Editing a minibinder against a DUF3189 family protein

The starting design is a 71-residue minibinder with three helices, the first and third of which rest against its target, a DUF3189 family protein from Bacillota.

Target sequence: MIYHWEGKDAVAPIAAAIHLGYFPPSVKTGKELAFLLRQQLPFRKGVGQREVGTILQLGQGRKGETVFILAVGRKPDLVLKTIKKMLPLLDEDPTNYLFINCKAYLNRNNPMEVKARPRLCGWYNAIGQLVDQVQRNL

Starting binder sequence: NSEEDKEIAILAEIAFSRIRPYMEKENVTTEDLKKVHDEVAEDFPGFEDRKLILEVMVNFIISYVKNKEAQ

The two are predicted to dock like this:
Amino acid sequence: MIYHWEGKDAVAPIAAAIHLGYFPPSVKTGKELAFLLRQQLPFRKGVGQREVGTILQLGQGRKGETVFILAVGRKPDLVLKTIKKMLPLLDEDPTNYLFINCKAYLNRNNPMEVKARPRLCGWYNAIGQLVDQVQRNL
Amino acid sequence: NSEEDKEIAILAEIAFSRIRPYMEKENVTTEDLKKVHDEVAEDFPGFEDRKLILEVMVNFIISYVKNKEAQ
């Protein structure tokens, strides 16, 4: 299970945290969101590079699925194609991995034009909806 | 694009061959990563997306190995 994004914001790290049960699937207030964002994610120390192509294993979900995040930068199709060519060289089968495009989901569900605090809750809750859809299809 | 796919496959084979010795190393250093990057980059001068593809290959393999070591 691979949540991928550009690697510059916290979208995929938050998606993985929700998937693994570290963060709640939704927030009701900006205060609740601010509290969560001040918490250090258990794996945040290892996530800080945001270098394109970096894959980080963050844990195991309830059905035994391994959860990763993958930074793909601004050319996701090229990066994903490259990685899928490399996996067989590592004795891995690319078809055993589910690639989740966090950026595409959020672009469809949360336009990036408002700075208001209620919009930040909407942004977080959209990530939670993505994870809910992913987990329902497991 | 079939020509791009062929170039990516060739780069993957070369990058893997250069990184394989470091996959068995106890401690992979920043100098090790830079050396691999420079060696592979010398083989593919002037390819438009070469730097991105090489960066991805190196970063993926090293991070993949680090995930395995943490188990």

Binder helix 3 lays V56, F60 and Y64 along a largely hydrophobic stretch of target helix from L78 to L90, and hydrogen-bonds to the target backbone between V52 and Q57. Helix 1 adds nonpolar contacts and salt bridges to target K81. All structures and binding effects here are computed, not measured. Each mutant is compared with the parent, the best design so far, and edited positions always belong to the binder.

What does I to V at position 53 do?

Result: The mutant ranks about level with the parent. Both side chains reach from helix 3 to target L78, so the extra carbon of isoleucine seems dispensable. As with any tie, the parent stays.

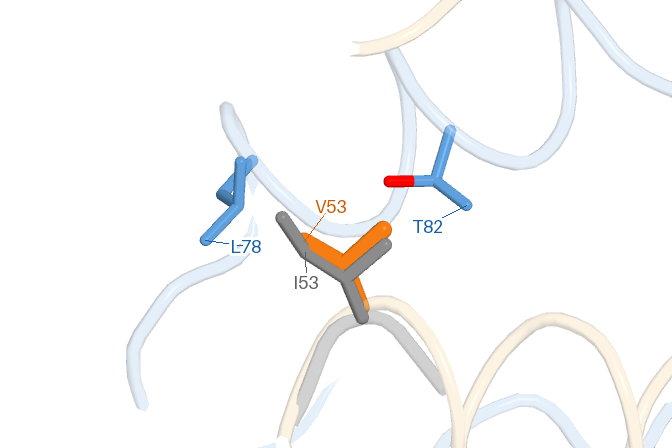
I to V at position 53 near target L78 and T82, with the old side chain gray, the new one orange and target residues blue. Here and below, any dashes link polar atoms that lie close in one sampled model; the discussion ignores those that don't recur across predictions.

How does E to L at position 55 fare?

Result: Predicted affinity hardly moves. This helix 3 residue only grazes target V52, whether charged or nonpolar, and binder I8 loses contact with target T82.

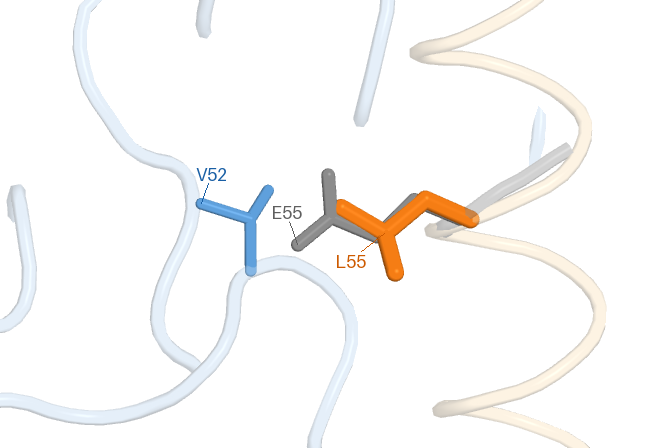
E to L at position 55, beside target V52.

What about I to M at position 61?

Result: The ranking is essentially unchanged. Flexible methionine rests on target M86 from helix 3, as branched isoleucine does. Binder F60 also reaches M86, without evident benefit.

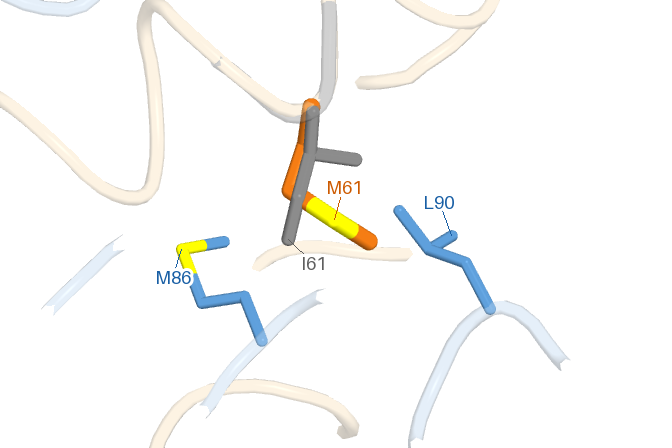
I to M at position 61, with target M86 and L90.

What follows from F to W at position 16?

Result: The mutant scores alongside the parent. Either aromatic side chain on helix 1 covers target L89 and L90, and the larger one finds no new partner.

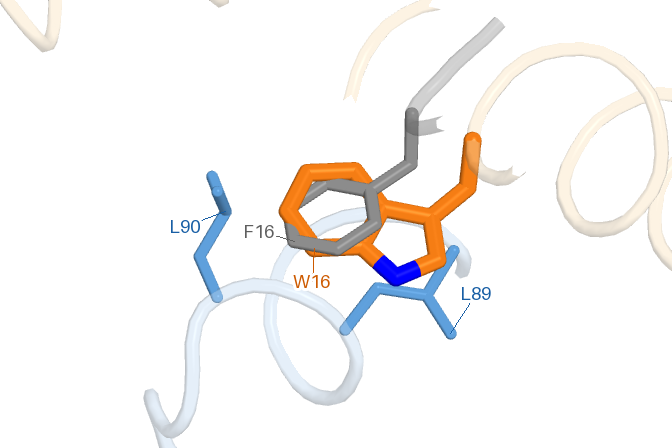
F to W at position 16, with target L89 and L90.

How does N to S at position 67 compare?

Result: Predicted affinity is similar. Near the end of helix 3, asparagine hydrogen-bonds to the backbone of target I55 and Q57 and leans on L56 and Q57. The shorter serine bonds only to Q57, through both backbone and side chain. Binder Q71 settles against Q57 too, perhaps compensating.

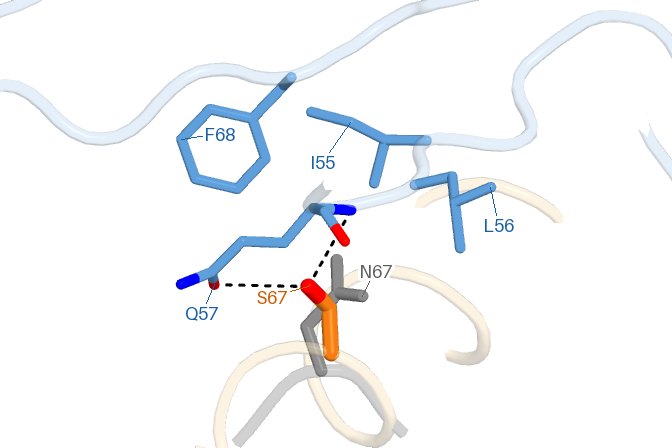
N to S at position 67, with target I55, L56, Q57 and F68.

What happens with E to Y at position 13?

Result: The edit is expected neither to help nor to hurt. On helix 1, tyrosine merely brushes target L89, as glutamate does.

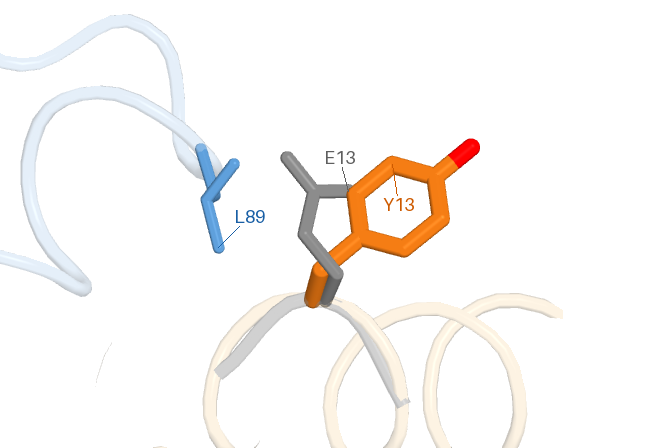
E to Y at position 13, beside target L89.

What does E to K at position 7 do?

Result: Predicted affinity is higher, and this mutant becomes the parent. Neither residue at this helix 1 site holds a steady contact with the target. Elsewhere, binder A9, L52 and F60 gain contacts with target K85, L78 and M86, respectively, while binder V56 loses target G53 and binder M57 loses target T82. Reversing a charge in an acidic stretch may ease repulsion within the binder and adjust how it sits.

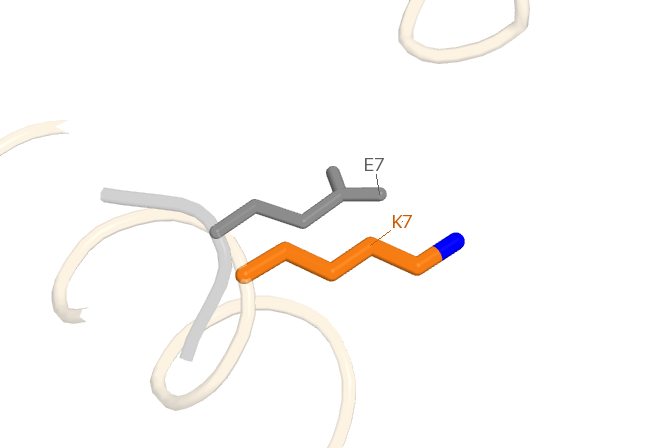
E to K at position 7, with no target residue close enough to draw.

How does H to F at position 37 fare?

Result: The mutant ranks higher, so F37 joins K7 in the parent. This helix 2 position has no lasting target contact before or after. Binder M23 loses target L90 and binder V56 loses target I83, which does not explain the gain. The more hydrophobic ring may improve the binder's own packing.

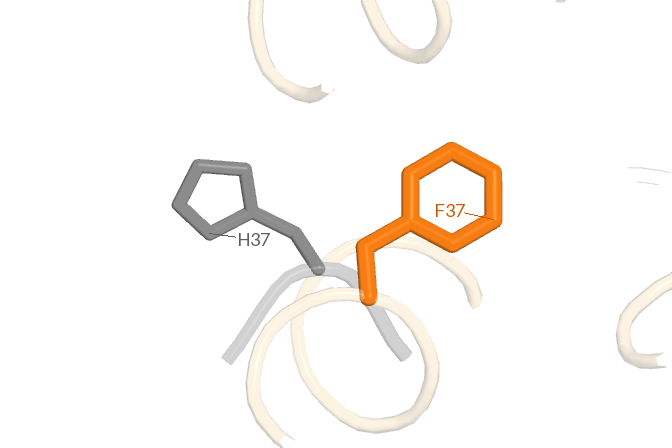
H to F at position 37, with no target residue in drawing range.

What about I to E at position 10?

Result: It ranks about the same as the new parent. Neither side chain engages the target from this helix 1 site, and binder N67 slips off target L56 at no apparent cost.

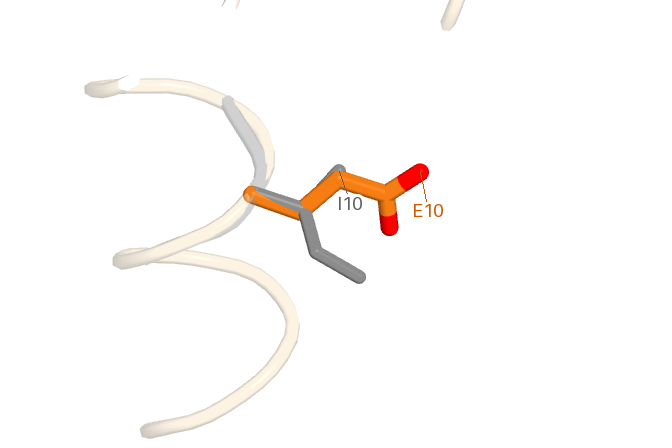
I to E at position 10, with no target residue near enough to show.

What follows from I to G at position 61?

Result: Predicted affinity is lower, and isoleucine stays. Its packing against target M86 dwindles to a graze, although binder V56 regains target I83. Since methionine is tolerated here, the likely cause is lost nonpolar bulk, glycine's tendency to loosen a helix, or both.

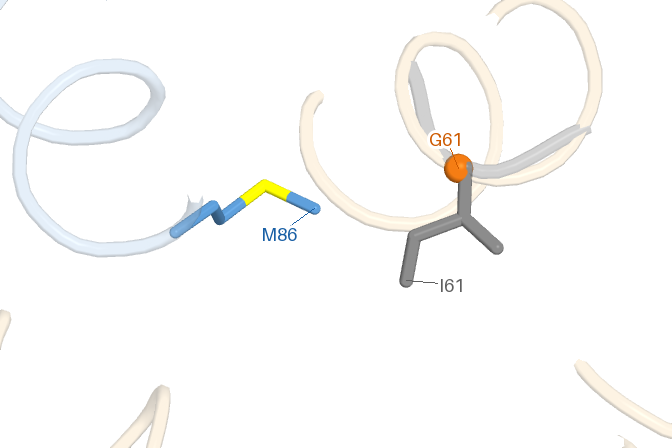
I to G at position 61, beside target M86.

How does I to Q at position 62 compare?

Result: The mutant scores below the parent and is dropped. Contacts offer no explanation, since neither residue steadily touches the target. Isoleucine may brace helix 3 against the rest of the binder in a way that polar glutamine cannot.

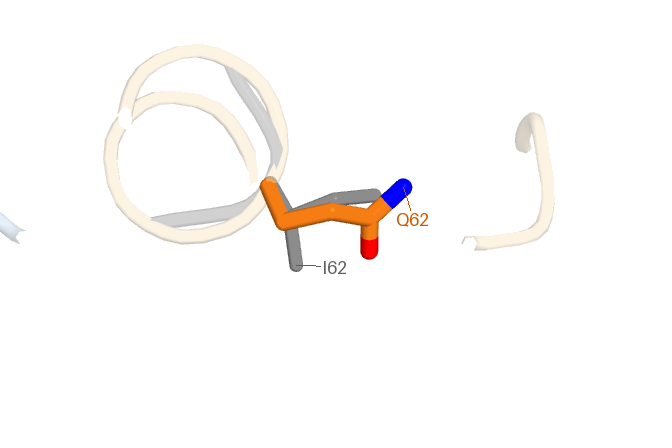
I to Q at position 62, with no target residue close enough to draw.

What happens with E to K at position 48?

Result: Predicted affinity holds steady. This loop residue has no persistent target partner with either charge, and binder I8 loses target L78. The swap that is expected to help at position 7 thus seems to depend on its surroundings.

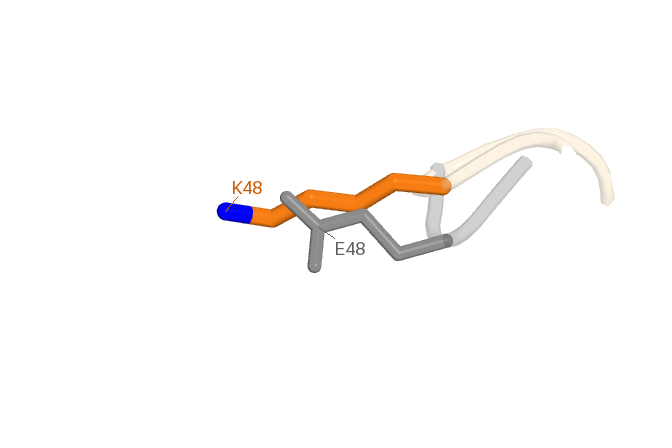
E to K at position 48, with no target residue in drawing range.

What does S to A at position 17 do?

Result: The ranking barely shifts. Alanine generally suits a helix better than serine, but neither keeps contact with the target from this part of helix 1.

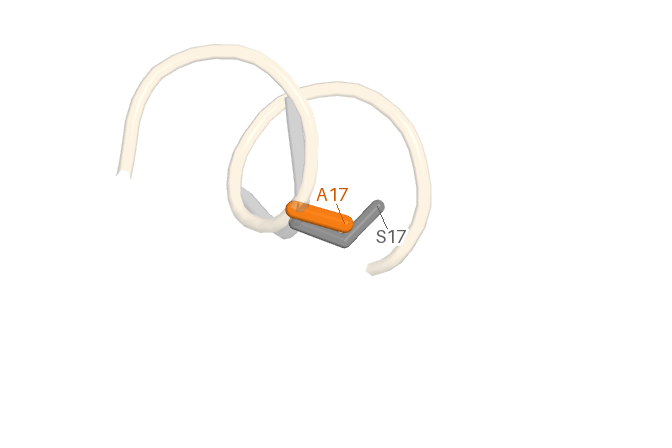
S to A at position 17, with no target residue near enough to show.

How does L to Y at position 52 fare?

Result: The mutant roughly ties with the parent. Leucine on helix 3 meets target L78, while tyrosine spreads across K75, L78 and V79. Meanwhile, target T82 trades binder V56 for M57. A broader footprint need not raise predicted affinity.

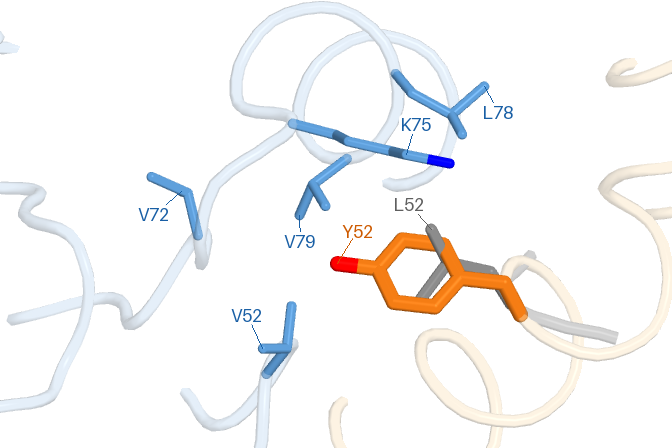
L to Y at position 52, among target residues including K75, L78 and V79.

What about E to R at position 13?

Result: Predicted affinity is about the same. Arginine only skims target L89, like glutamate and tyrosine, suggesting that this site is too peripheral for its chemistry to matter much.

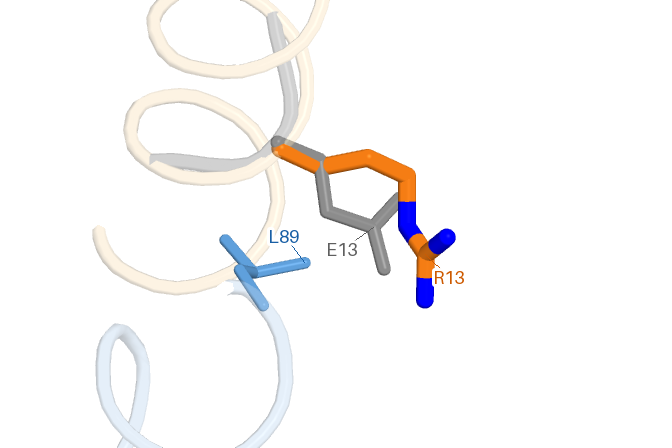
E to R at position 13, beside target L89.

What follows from L to E at position 52?

Result: The mutant scores close to the parent. Glutamate gives up leucine's contact with target L78 to lie against target K75 and form a salt bridge with it. However, binder D49 loses its own bridge to K75, and binder I8 and V56 lose target L78 and V52, respectively. The gains and losses may cancel.

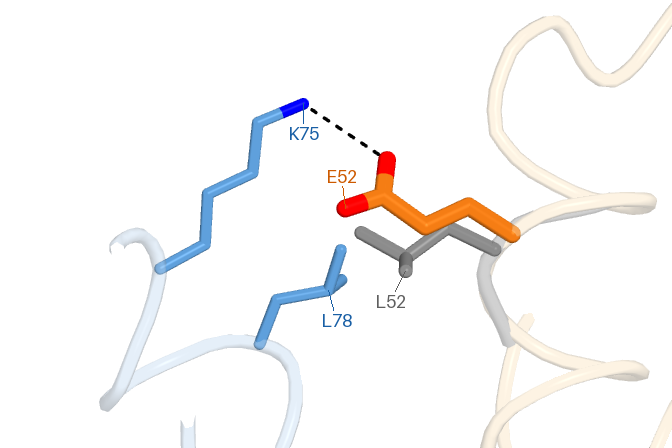
L to E at position 52, with target K75 and L78.

How does D to N at position 5 compare?

Result: No real change in affinity is predicted. Aspartate on helix 1 both touches target K81 and pairs with its charge, while neutral asparagine keeps only the packing.

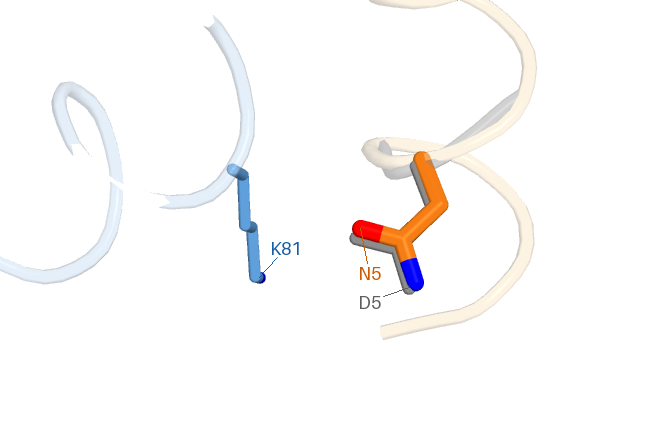
D to N at position 5, beside target K81.

What happens with D to E at position 5?

Result: The mutant ranks with the parent. The longer glutamate keeps the negative charge and still rests on target K81, but the salt bridge disappears. Together, the edits here suggest that this bridge contributes little.

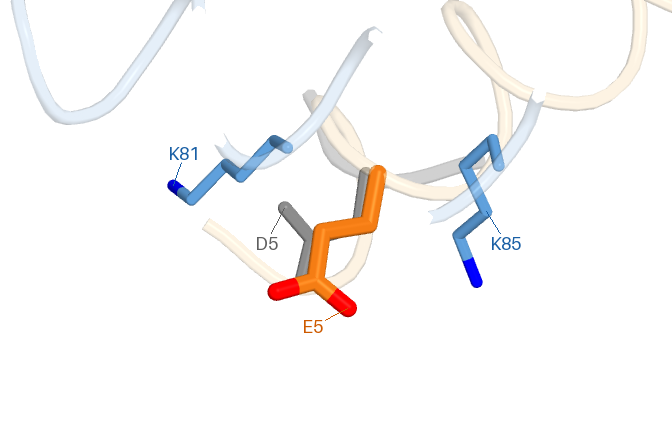
D to E at position 5, with target K81 and K85.

The best design carries E to K at position 7 and H to F at position 37. It ranks far higher than the start, and its interface is predicted with confidence.

Final binder sequence: NSEEDKKIAILAEIAFSRIRPYMEKENVTTEDLKKVFDEVAEDFPGFEDRKLILEVMVNFIISYVKNKEAQ

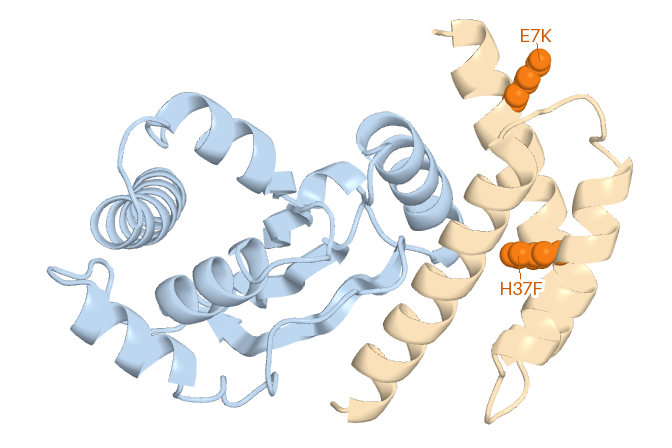
The final complex, with the target pale blue, the binder pale orange and the changed side chains, K7 and F37, as orange spheres.

The predictions favor a binder that covers the target's hydrophobic helix with nonpolar side chains. Binder I8, I53 and V56 gather around target L78 and T82, binder M57 and I61 meet target M86, and aromatic F16, F60 and Y64 reach target L90. Polar binder residues N59, S63 and N67 bond to the target backbone. Around the rim, binder E4 and D5 pair with target K81, binder D49 with target K75, and binder K68 with target E92. Many of these positions go unedited, so their importance is inferred from the modelled structure.

Similar side chains are tolerated at binder positions 5, 16, 53, 61 and 67, and quite different ones at 13, 52 and 55, but none ranks higher. The predicted gains come from lysine at 7 and phenylalanine at 37, both outside the direct interface. The predictions favor keeping those, along with substantial hydrophobic side chains at 61 and 62, and avoiding glycine at 61 and glutamine at 62.